# Nanobody contacts with a strand and its flanking lysines on a UPF0033 domain

The site on this UPF0033 domain-containing protein from Eubacteriales posed a mixed chemical problem. A β-strand presented hydrophobic side chains alongside polar backbone groups, and flexible, positively charged lysines lay nearby. A nanobody had to cover this surface while compensating for the water it displaced from the polar groups.

Target sequence: MNRLDCFGDICPIPLLKMQNEIKHLNKGESFQMVVDHSCVIESIKENLKKSTLIYEIDEVLNGVWEITITKV

Starting nanobody: EVQLVESGGGLVQPGGSLTLSCAASGSVFSDLALAWYRQAPGKKRELVAGISIDDDTDYMDSVKGRFTISRDNAKNSVYLQMNSLRAEDTAVYYCAANSFSPERSLYWGQGTLVTVSS

Predicted starting complex, target first:
């Protein structure tokens, strides 16, 4: 599973990295993002809202999130 | 807070059909993206089918053409119609919901067992 390190990245950089990774993601595959800005969380939710992609967000440290995104 | 309750699992012969249901409560159902996962013994849980808030659907390749995901927003329910069942479809099936609220992103049901056996 690929892991995108977005530590220190602010909007829109993590979203652009996510979108690029999604383009190369095969059905049933997942990738993970690590982000440290809450605006990125909201941006990702809004971007994925109407898609069939499934995401899980876990706050692994205070102010640090792992997002796992899975393509059906 | 979202609660999901699956039903409809059971024993069925190969080639048979089952319909799984998942009733949701505790949130605005039309704002949820919904999915079915399954987990066979000794295997990783895998995403089977998904339906977006706009009713766009997608399926894993091995079930495409045999399974249909649908939702009924008036009944706060998502369904999985499973046709032409095979032994490899035997698993515990889980309903999952993506919520777009800030408190939690993904919710799970308790699972319902589907056994495909002669």
């Amino acid at each position: 599973m690929n892991r995108l390190d977005c530590f220190g990245d602010i909007c829109p950089i993590p979203l652009l990295k996510m979108q690029n990774e999604i383009k190369h993601l095969n059905k049933g595959e997942s990738f993970q993002m690590v982000v440290d800005h809450s605006c990125v969380i909201e941006s990702i939710k809004e971007n994925l809202k109407k898609s069939t992609l499934i995401y899980e967000i876990d706050e692994v440290l205070n102010g640090v999130w792992e997002i796992t995104i899975t393509k059906v | 807070e979202v609660q999901l309750v699956e039903s409809g699992g059971g024993l069925v012969q190969p080639g048979g059909s089952l319909t799984l249901s998942c009733a949701a409560s505790g949130s605005v159902f039309s704002d949820l993206a919904l999915a079915w996962y399954r987990q066979a013994p000794g295997k990783k849980r895998e995403l089977v089918a998904g339906i977006s808030i706009d009713d766009d659907t997608d399926y894993m390749d091995s079930v495409k053409g045999r399974f249909t995901i649908s939702r009924d927003n008036a009944k706060n329910s998502v369904y999985l119609q499973m046709n032409s069942l095979r032994a490899e479809d035997t698993a515990v099936y889980y309903c999952a919901a993506n919520s777009f609220s800030p408190e939690r992103s993904l919710y799970w049901g308790q699972g319902t067992l589907v056994t495909v056996s002669s």

Residues are numbered sequentially along each chain, without an antibody numbering scheme. All structures and outcomes were predicted by a model, and real binding may differ. In each round, a script made one or more swaps in the parent sequence, meaning the best design up to that point.

## CDR3 and its neighbouring loops

Round 1 changed Y to D at position 59 in CDR2 and S to V at position 105 in CDR3. Y59 had only grazed target K27 and V72, whereas S105 had rested against target Y55 and I57 and hydrogen-bonded to the I57 backbone. Computed binding went down sharply, and the starting design remained the parent sequence. The variant could not be placed reliably on the target. Valine lacks the hydroxyl needed for that hydrogen bond, a plausible cost, although the new aspartate may also have contributed.

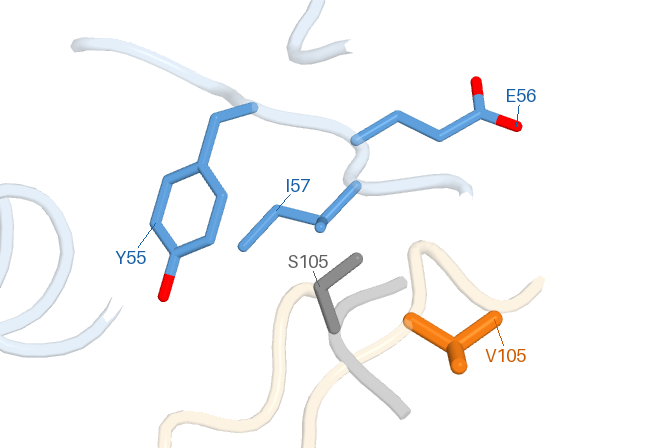
S to V at binder position 105, with the old side chain in gray, the new one in orange and target Y55, E56 and I57 in blue. The close-ups each come from a single predicted structure, whose polar contacts are dashed; the discussion ignores those that don't recur across predictions.

Round 2 changed S to Y at position 101, where the binder backbone had hydrogen-bonded to target K45. The result was a large fall in computed binding, and the swap was dropped. No dependable binding geometry emerged, suggesting that this part of CDR3 could not accommodate a bulky ring in its original arrangement.

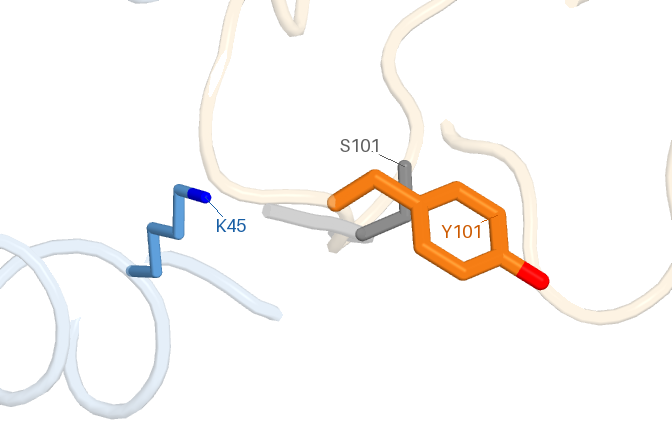
S to Y at binder position 101, overlaid on the parent pose near target K45.

In round 3, the swap was F to D at position 100, whose ring had lain against target K49 and Y55. Computed binding went up, and the variant became the parent sequence. D100 gave up the Y55 contact but stayed against K49 and formed a salt bridge with it, so pairing with the lysine's charge was probably worth more than the aromatic packing. Other contacts shifted too: binder I53 gained a backbone hydrogen bond with target K49, while binder S99 lost one to target Y55.

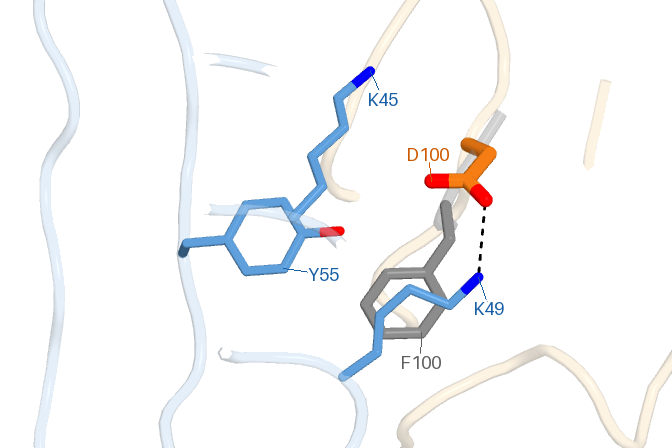
F to D at binder position 100, with target K45, K49 and Y55.

Round 4 combined D to L at position 31, T to N at position 57, N to F at position 98 and S to T at position 105. D31 and T57 had lightly touched target K49 and T52, respectively. N98 and S105 had packed along the target strand, hydrogen-bonding to its backbone at Y55 and I57. Computed binding fell steeply, and none of the swaps was kept. The complex was too uncertain to assign contacts. Phenylalanine cannot supply the asparagine's side-chain hydrogen bond, but that was only one possible cause.

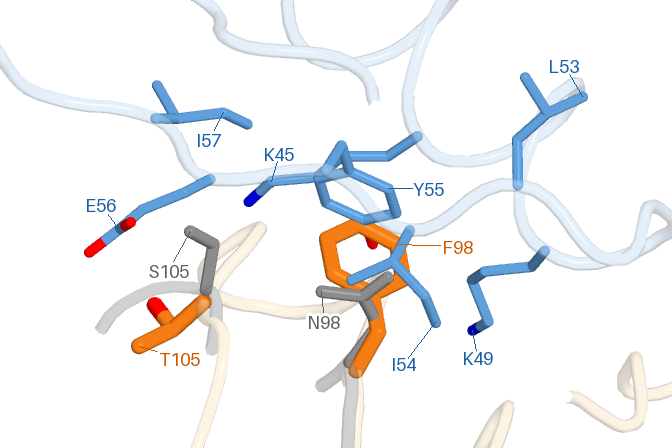
N to F at binder position 98 and S to T at position 105, overlaid on the parent pose near target K45, K49 and L53 to I57.

Round 5 changed I to S at position 53, T to A at position 57, S to D at position 101 and L to T at position 106. I53 had packed against target K49 and K50 in addition to its backbone bond, and L106 against target I54 and E56. T57 and S101 had only brushed target T52 and K45. Computed binding went far down, leaving the parent sequence unchanged. No reliable placement was found. Exchanging two hydrophobic side chains for smaller polar ones may have removed needed packing, though neither swap was isolated.

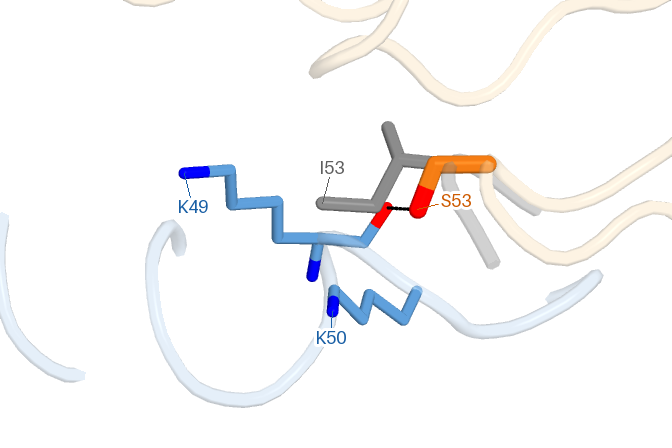
I to S at binder position 53, with target K49 and K50.

## The CDR1 and CDR2 rim and the target strand

Round 6 changed L to G at position 32 in CDR1 and Y to R at position 59. L32 had made no lasting target contact, and Y59 had skimmed target K27 and V72. Computed binding rose, and both swaps were carried forward. G32 only brushed target K49, and R59 remained as marginal as the tyrosine. Elsewhere, binder A33 now met target T52 and framework M60 met target K27 and G28, while some contacts, including the backbone bond of binder I53, disappeared. The nanobody may have settled differently on the site, through either swap or both.

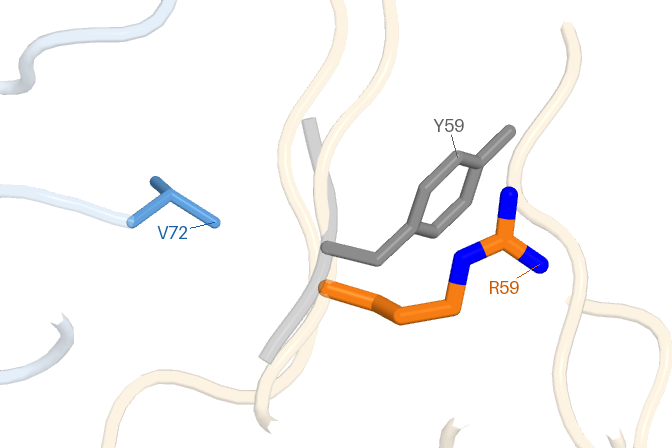
Y to R at binder position 59, with target V72.

Round 7 brought together D to Y at position 56, R to L at position 59, S to V at position 99 and S to M at position 105. D56 had been in slight contact with target T52, R59 with target K27 and V72, and S99 with target Y55. S105 had held its bond to the target I57 backbone. Computed binding dropped heavily, and the set was discarded. With no trustworthy complex to inspect, loss of the serine hydroxyl at 105 was again a possible but unproven cause.

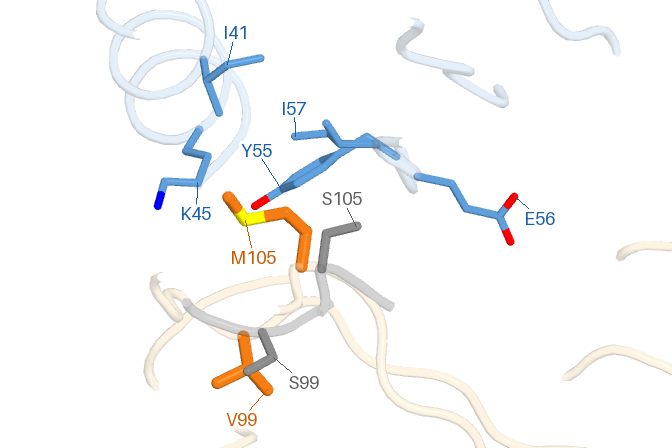
S to M at binder position 105 and S to V at position 99, with target I41, K45, Y55, E56 and I57.

Round 8 changed only L to F at position 106, which had lain against target I54 and E56. This sent computed binding sharply down, so leucine stayed. The model found no convincing arrangement for the pair. Because both residues are hydrophobic, the likely problem was shape, with a flat, larger ring fitting poorly where branched leucine had sat.

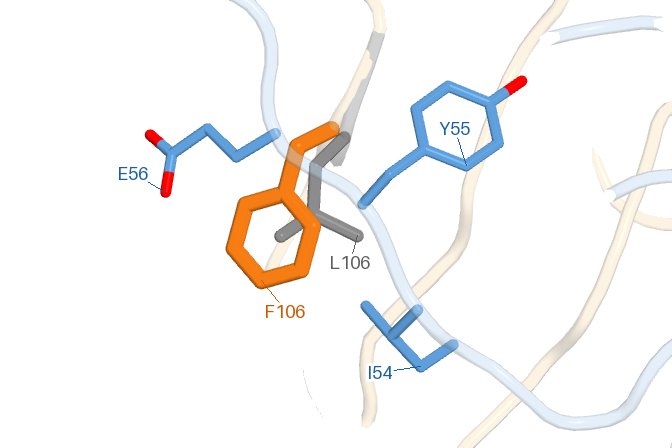
L to F at binder position 106, with target I54, Y55 and E56.

In round 9, the swap was L to S at position 34, a CDR1 residue that had scarcely reached target I54. Computed binding went up, and S34 entered the parent sequence. Serine made equally little contact, but the backbone of binder D31 gained a hydrogen bond to target K49, and binder S52 came to rest on target T52. The benefit was probably indirect, with the smaller side chain letting neighbouring loops adjust.

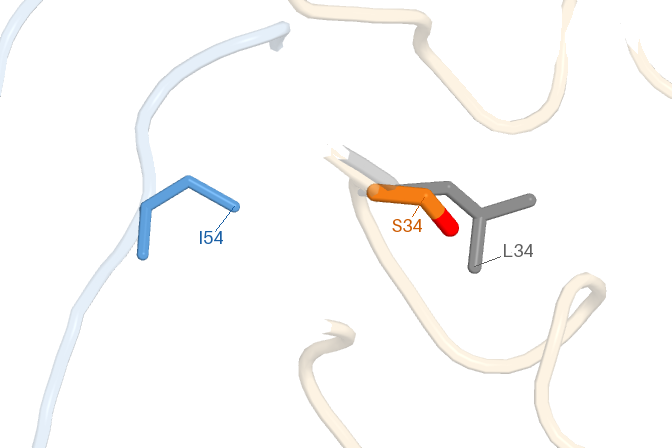
L to S at binder position 34, with target I54.

## CDR2 and the target lysines

Round 10 changed D to E at position 54, T to A at position 57, D to E at position 58 and R to Y at position 59. D54 had hardly reached target K50, and T57 had no stable contact. D58 had formed a salt bridge with target K27 and packed against V72, while the R59 backbone had bonded to K27. Computed binding increased, and all four swaps were retained.

E54 now packed against target K50 and formed a salt bridge with it. E58 kept the aspartate's contacts and added target T52, Y59 preserved the backbone bond, and A57 stayed out of contact. Glutamate's extra methylene plausibly gave better reach, although no swap was tested alone. The gain came even though binder D61 lost its salt bridge to target K27 and binder K64 brought a like charge near that lysine.

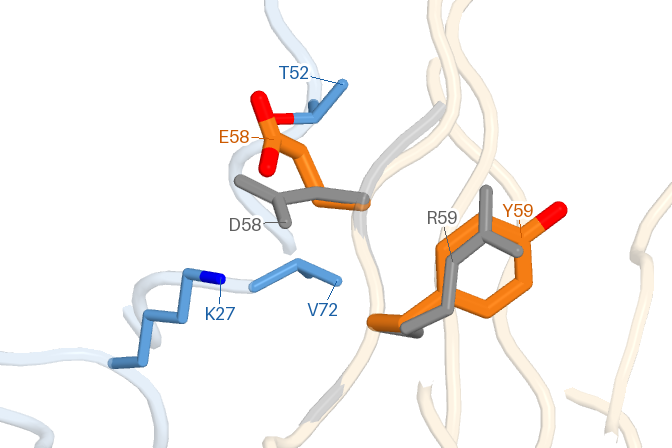
D to E at binder position 58 and R to Y at position 59, with target K27, T52 and V72.

Round 11 changed S to Y at position 52, where the serine had sat against target T52. Computed binding went down by a wide margin, and serine was kept. Tyrosine still contacted that threonine, but binder A33 no longer did, and binder D31 and I53 lost their interactions with target K49. The ring probably crowded its neighbours away from the surface.

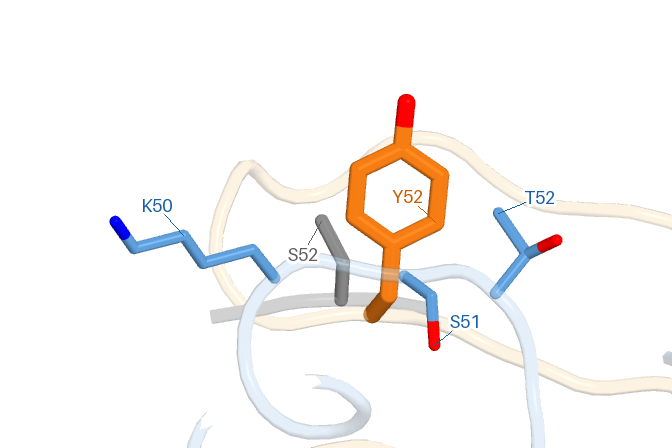
S to Y at binder position 52, with target K50, S51 and T52.

Round 12 paired I to N at position 51 with I to Q at position 53. I51 had grazed target T52, and I53 had packed against target K49 and K50. Computed binding declined, and the parent sequence stood. Both new residues kept the same partners, but binder D31 lost its bond to target K49 and binder E58 its salt bridge to target K27. Isoleucine may suit the hydrocarbon stems of the lysines better than glutamine does, or the swap at 51 may have disturbed the loop.

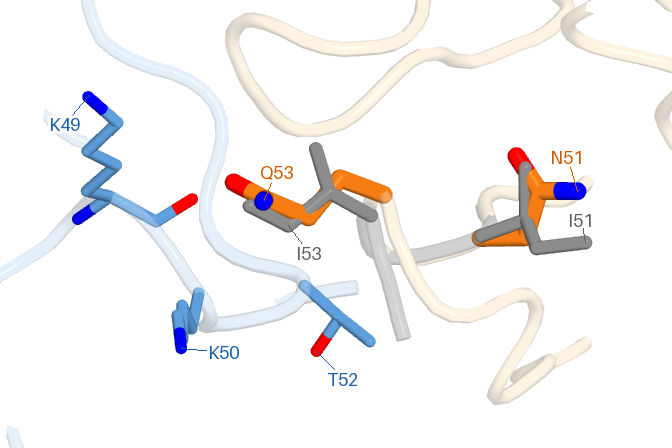
I to Q at binder position 53 and I to N at position 51, with target K49, K50 and T52.

Round 13 changed D to E at position 100, the CDR3 salt-bridge partner of target K49. Computed binding stayed about level, and aspartate was retained. Glutamate made the same bridge, suggesting that charge mattered more than length here. The binder D31 bond and E58 bridge disappeared again, while binder D61 regained its bridge to target K27, so those losses did not always carry a penalty.

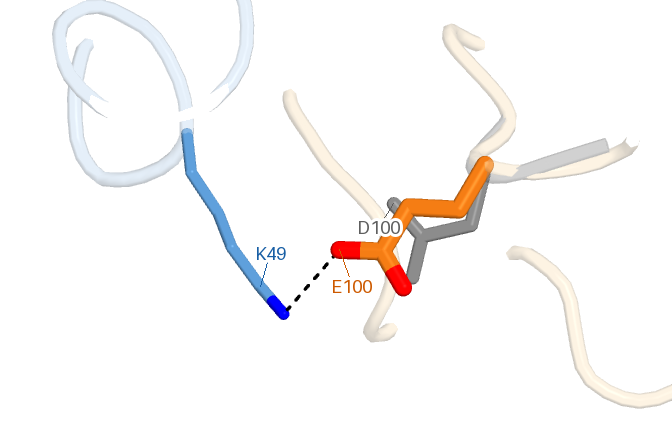
D to E at binder position 100, with target K49.

Round 14 changed S to D at position 30, G to Q at position 32, S to T at position 52 and E to L at position 58. S30 and G32 had brushed target K49, and S52 had packed against target T52. E58 had paired with target K27 and lain against T52 and V72. A steep drop in computed binding followed, and the swaps were rejected. The variant had no dependable position on the target. Removing the acid at 58 could have contributed, as could added bulk at 32 or 52.

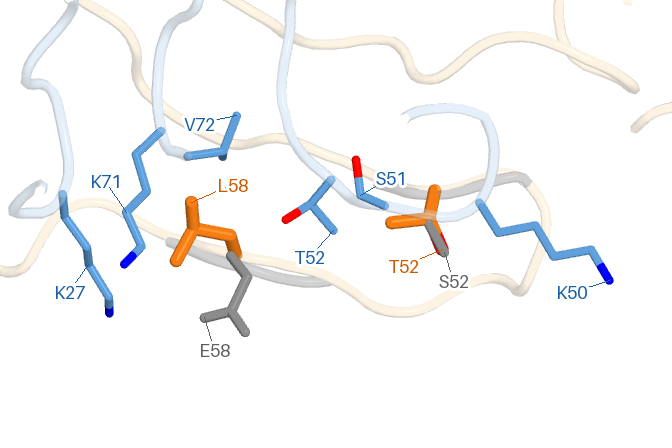
E to L at binder position 58 and S to T at position 52, overlaid on the parent pose near target K27, T52 and V72.

## CDR1 and CDR3 along the strand

Round 15 changed S to L at position 34, where serine had lightly touched target I54. Computed binding went down, so S34 stayed. Leucine touched I54 just as lightly, and the contacts gained and lost elsewhere matched those of round 13, so contacts alone did not explain the decline. The result nevertheless agreed with round 9 in favoring serine.

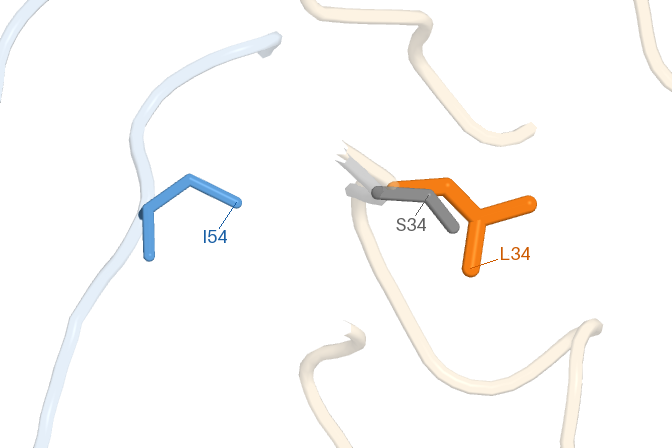
S to L at binder position 34, with target I54.

Round 16 combined D to E at position 31 with S to Y at position 105. The D31 backbone had bonded to target K49, and S105 had contacted target Y55 and bonded to the I57 backbone. Computed binding fell, and neither swap was adopted. E31 only grazed K49, and binder E58 lost its salt bridge. Y105 packed against target I41, K45 and I57 without the serine's hydrogen bond, suggesting that the new packing did not repay the polar contacts lost.

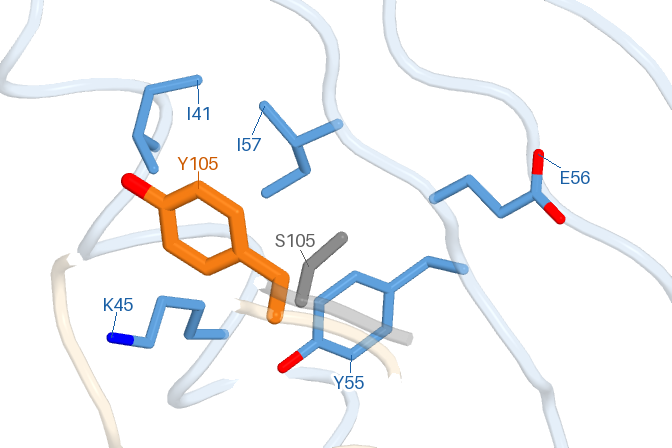
S to Y at binder position 105, with target I41, K45, Y55, E56 and I57.

Round 17 changed A to L at position 33 and L to Y at position 106. A33 had rested on target T52, and L106 on target I54 and E56. Computed binding went down markedly, and the parent sequence was kept. L33 extended to target I54, but binder Y106 and A35 no longer packed against it, and binder D31 and S52 lost contacts as well. An aromatic ring at 106 had already been costly alone, and the larger residue at 33 may have added crowding.

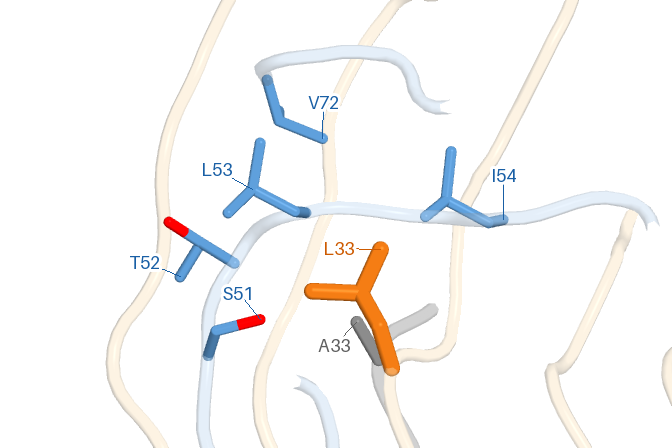
A to L at binder position 33, with target S51, T52, L53, I54 and V72.

## The whole interface

The best design was the one from round 10, whose computed binding was far above that of the start. It carried G32, S34, E54, A57, E58 and D100, with position 59 back at tyrosine, and its interface was predicted with confidence.

Final nanobody: EVQLVESGGGLVQPGGSLTLSCAASGSVFSDGASAWYRQAPGKKRELVAGISIEDDAEYMDSVKGRFTISRDNAKNSVYLQMNSLRAEDTAVYYCAANSDSPERSLYWGQGTLVTVSS

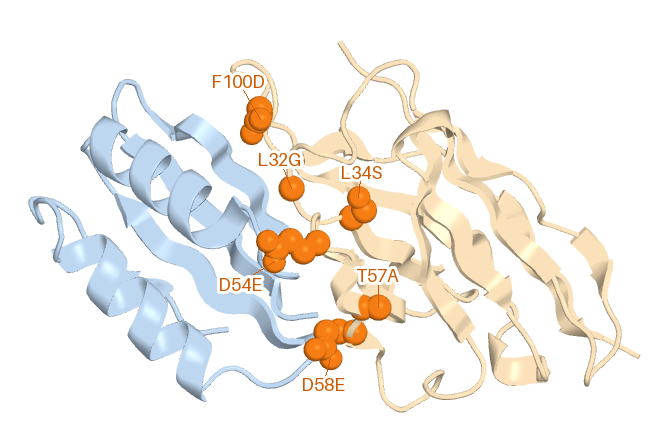
The final complex, with the target in pale blue, the binder in pale orange and side chains that differ from the start as orange spheres.

The predictions favored a binder that met the target's lysines with acids: D or E at position 100 for K49 and, on evidence from a combined round, E at 54 for K50 and E at 58 for K27. Along the target strand, they favored keeping binder N98 and S105, which hydrogen-bonded to the backbone, and binder L106 against target I54 and E56. Binder I53 supplied hydrophobic packing against target K49 and K50, although positions 53, 98 and 105 were only ever changed alongside others.

Small residues were favored at binder positions 34 and 52 and, less certainly, at 32 and 33. The clearest predicted liability was an aromatic ring at 52, 101 or 106, each of which was enough alone to bring computed binding far down.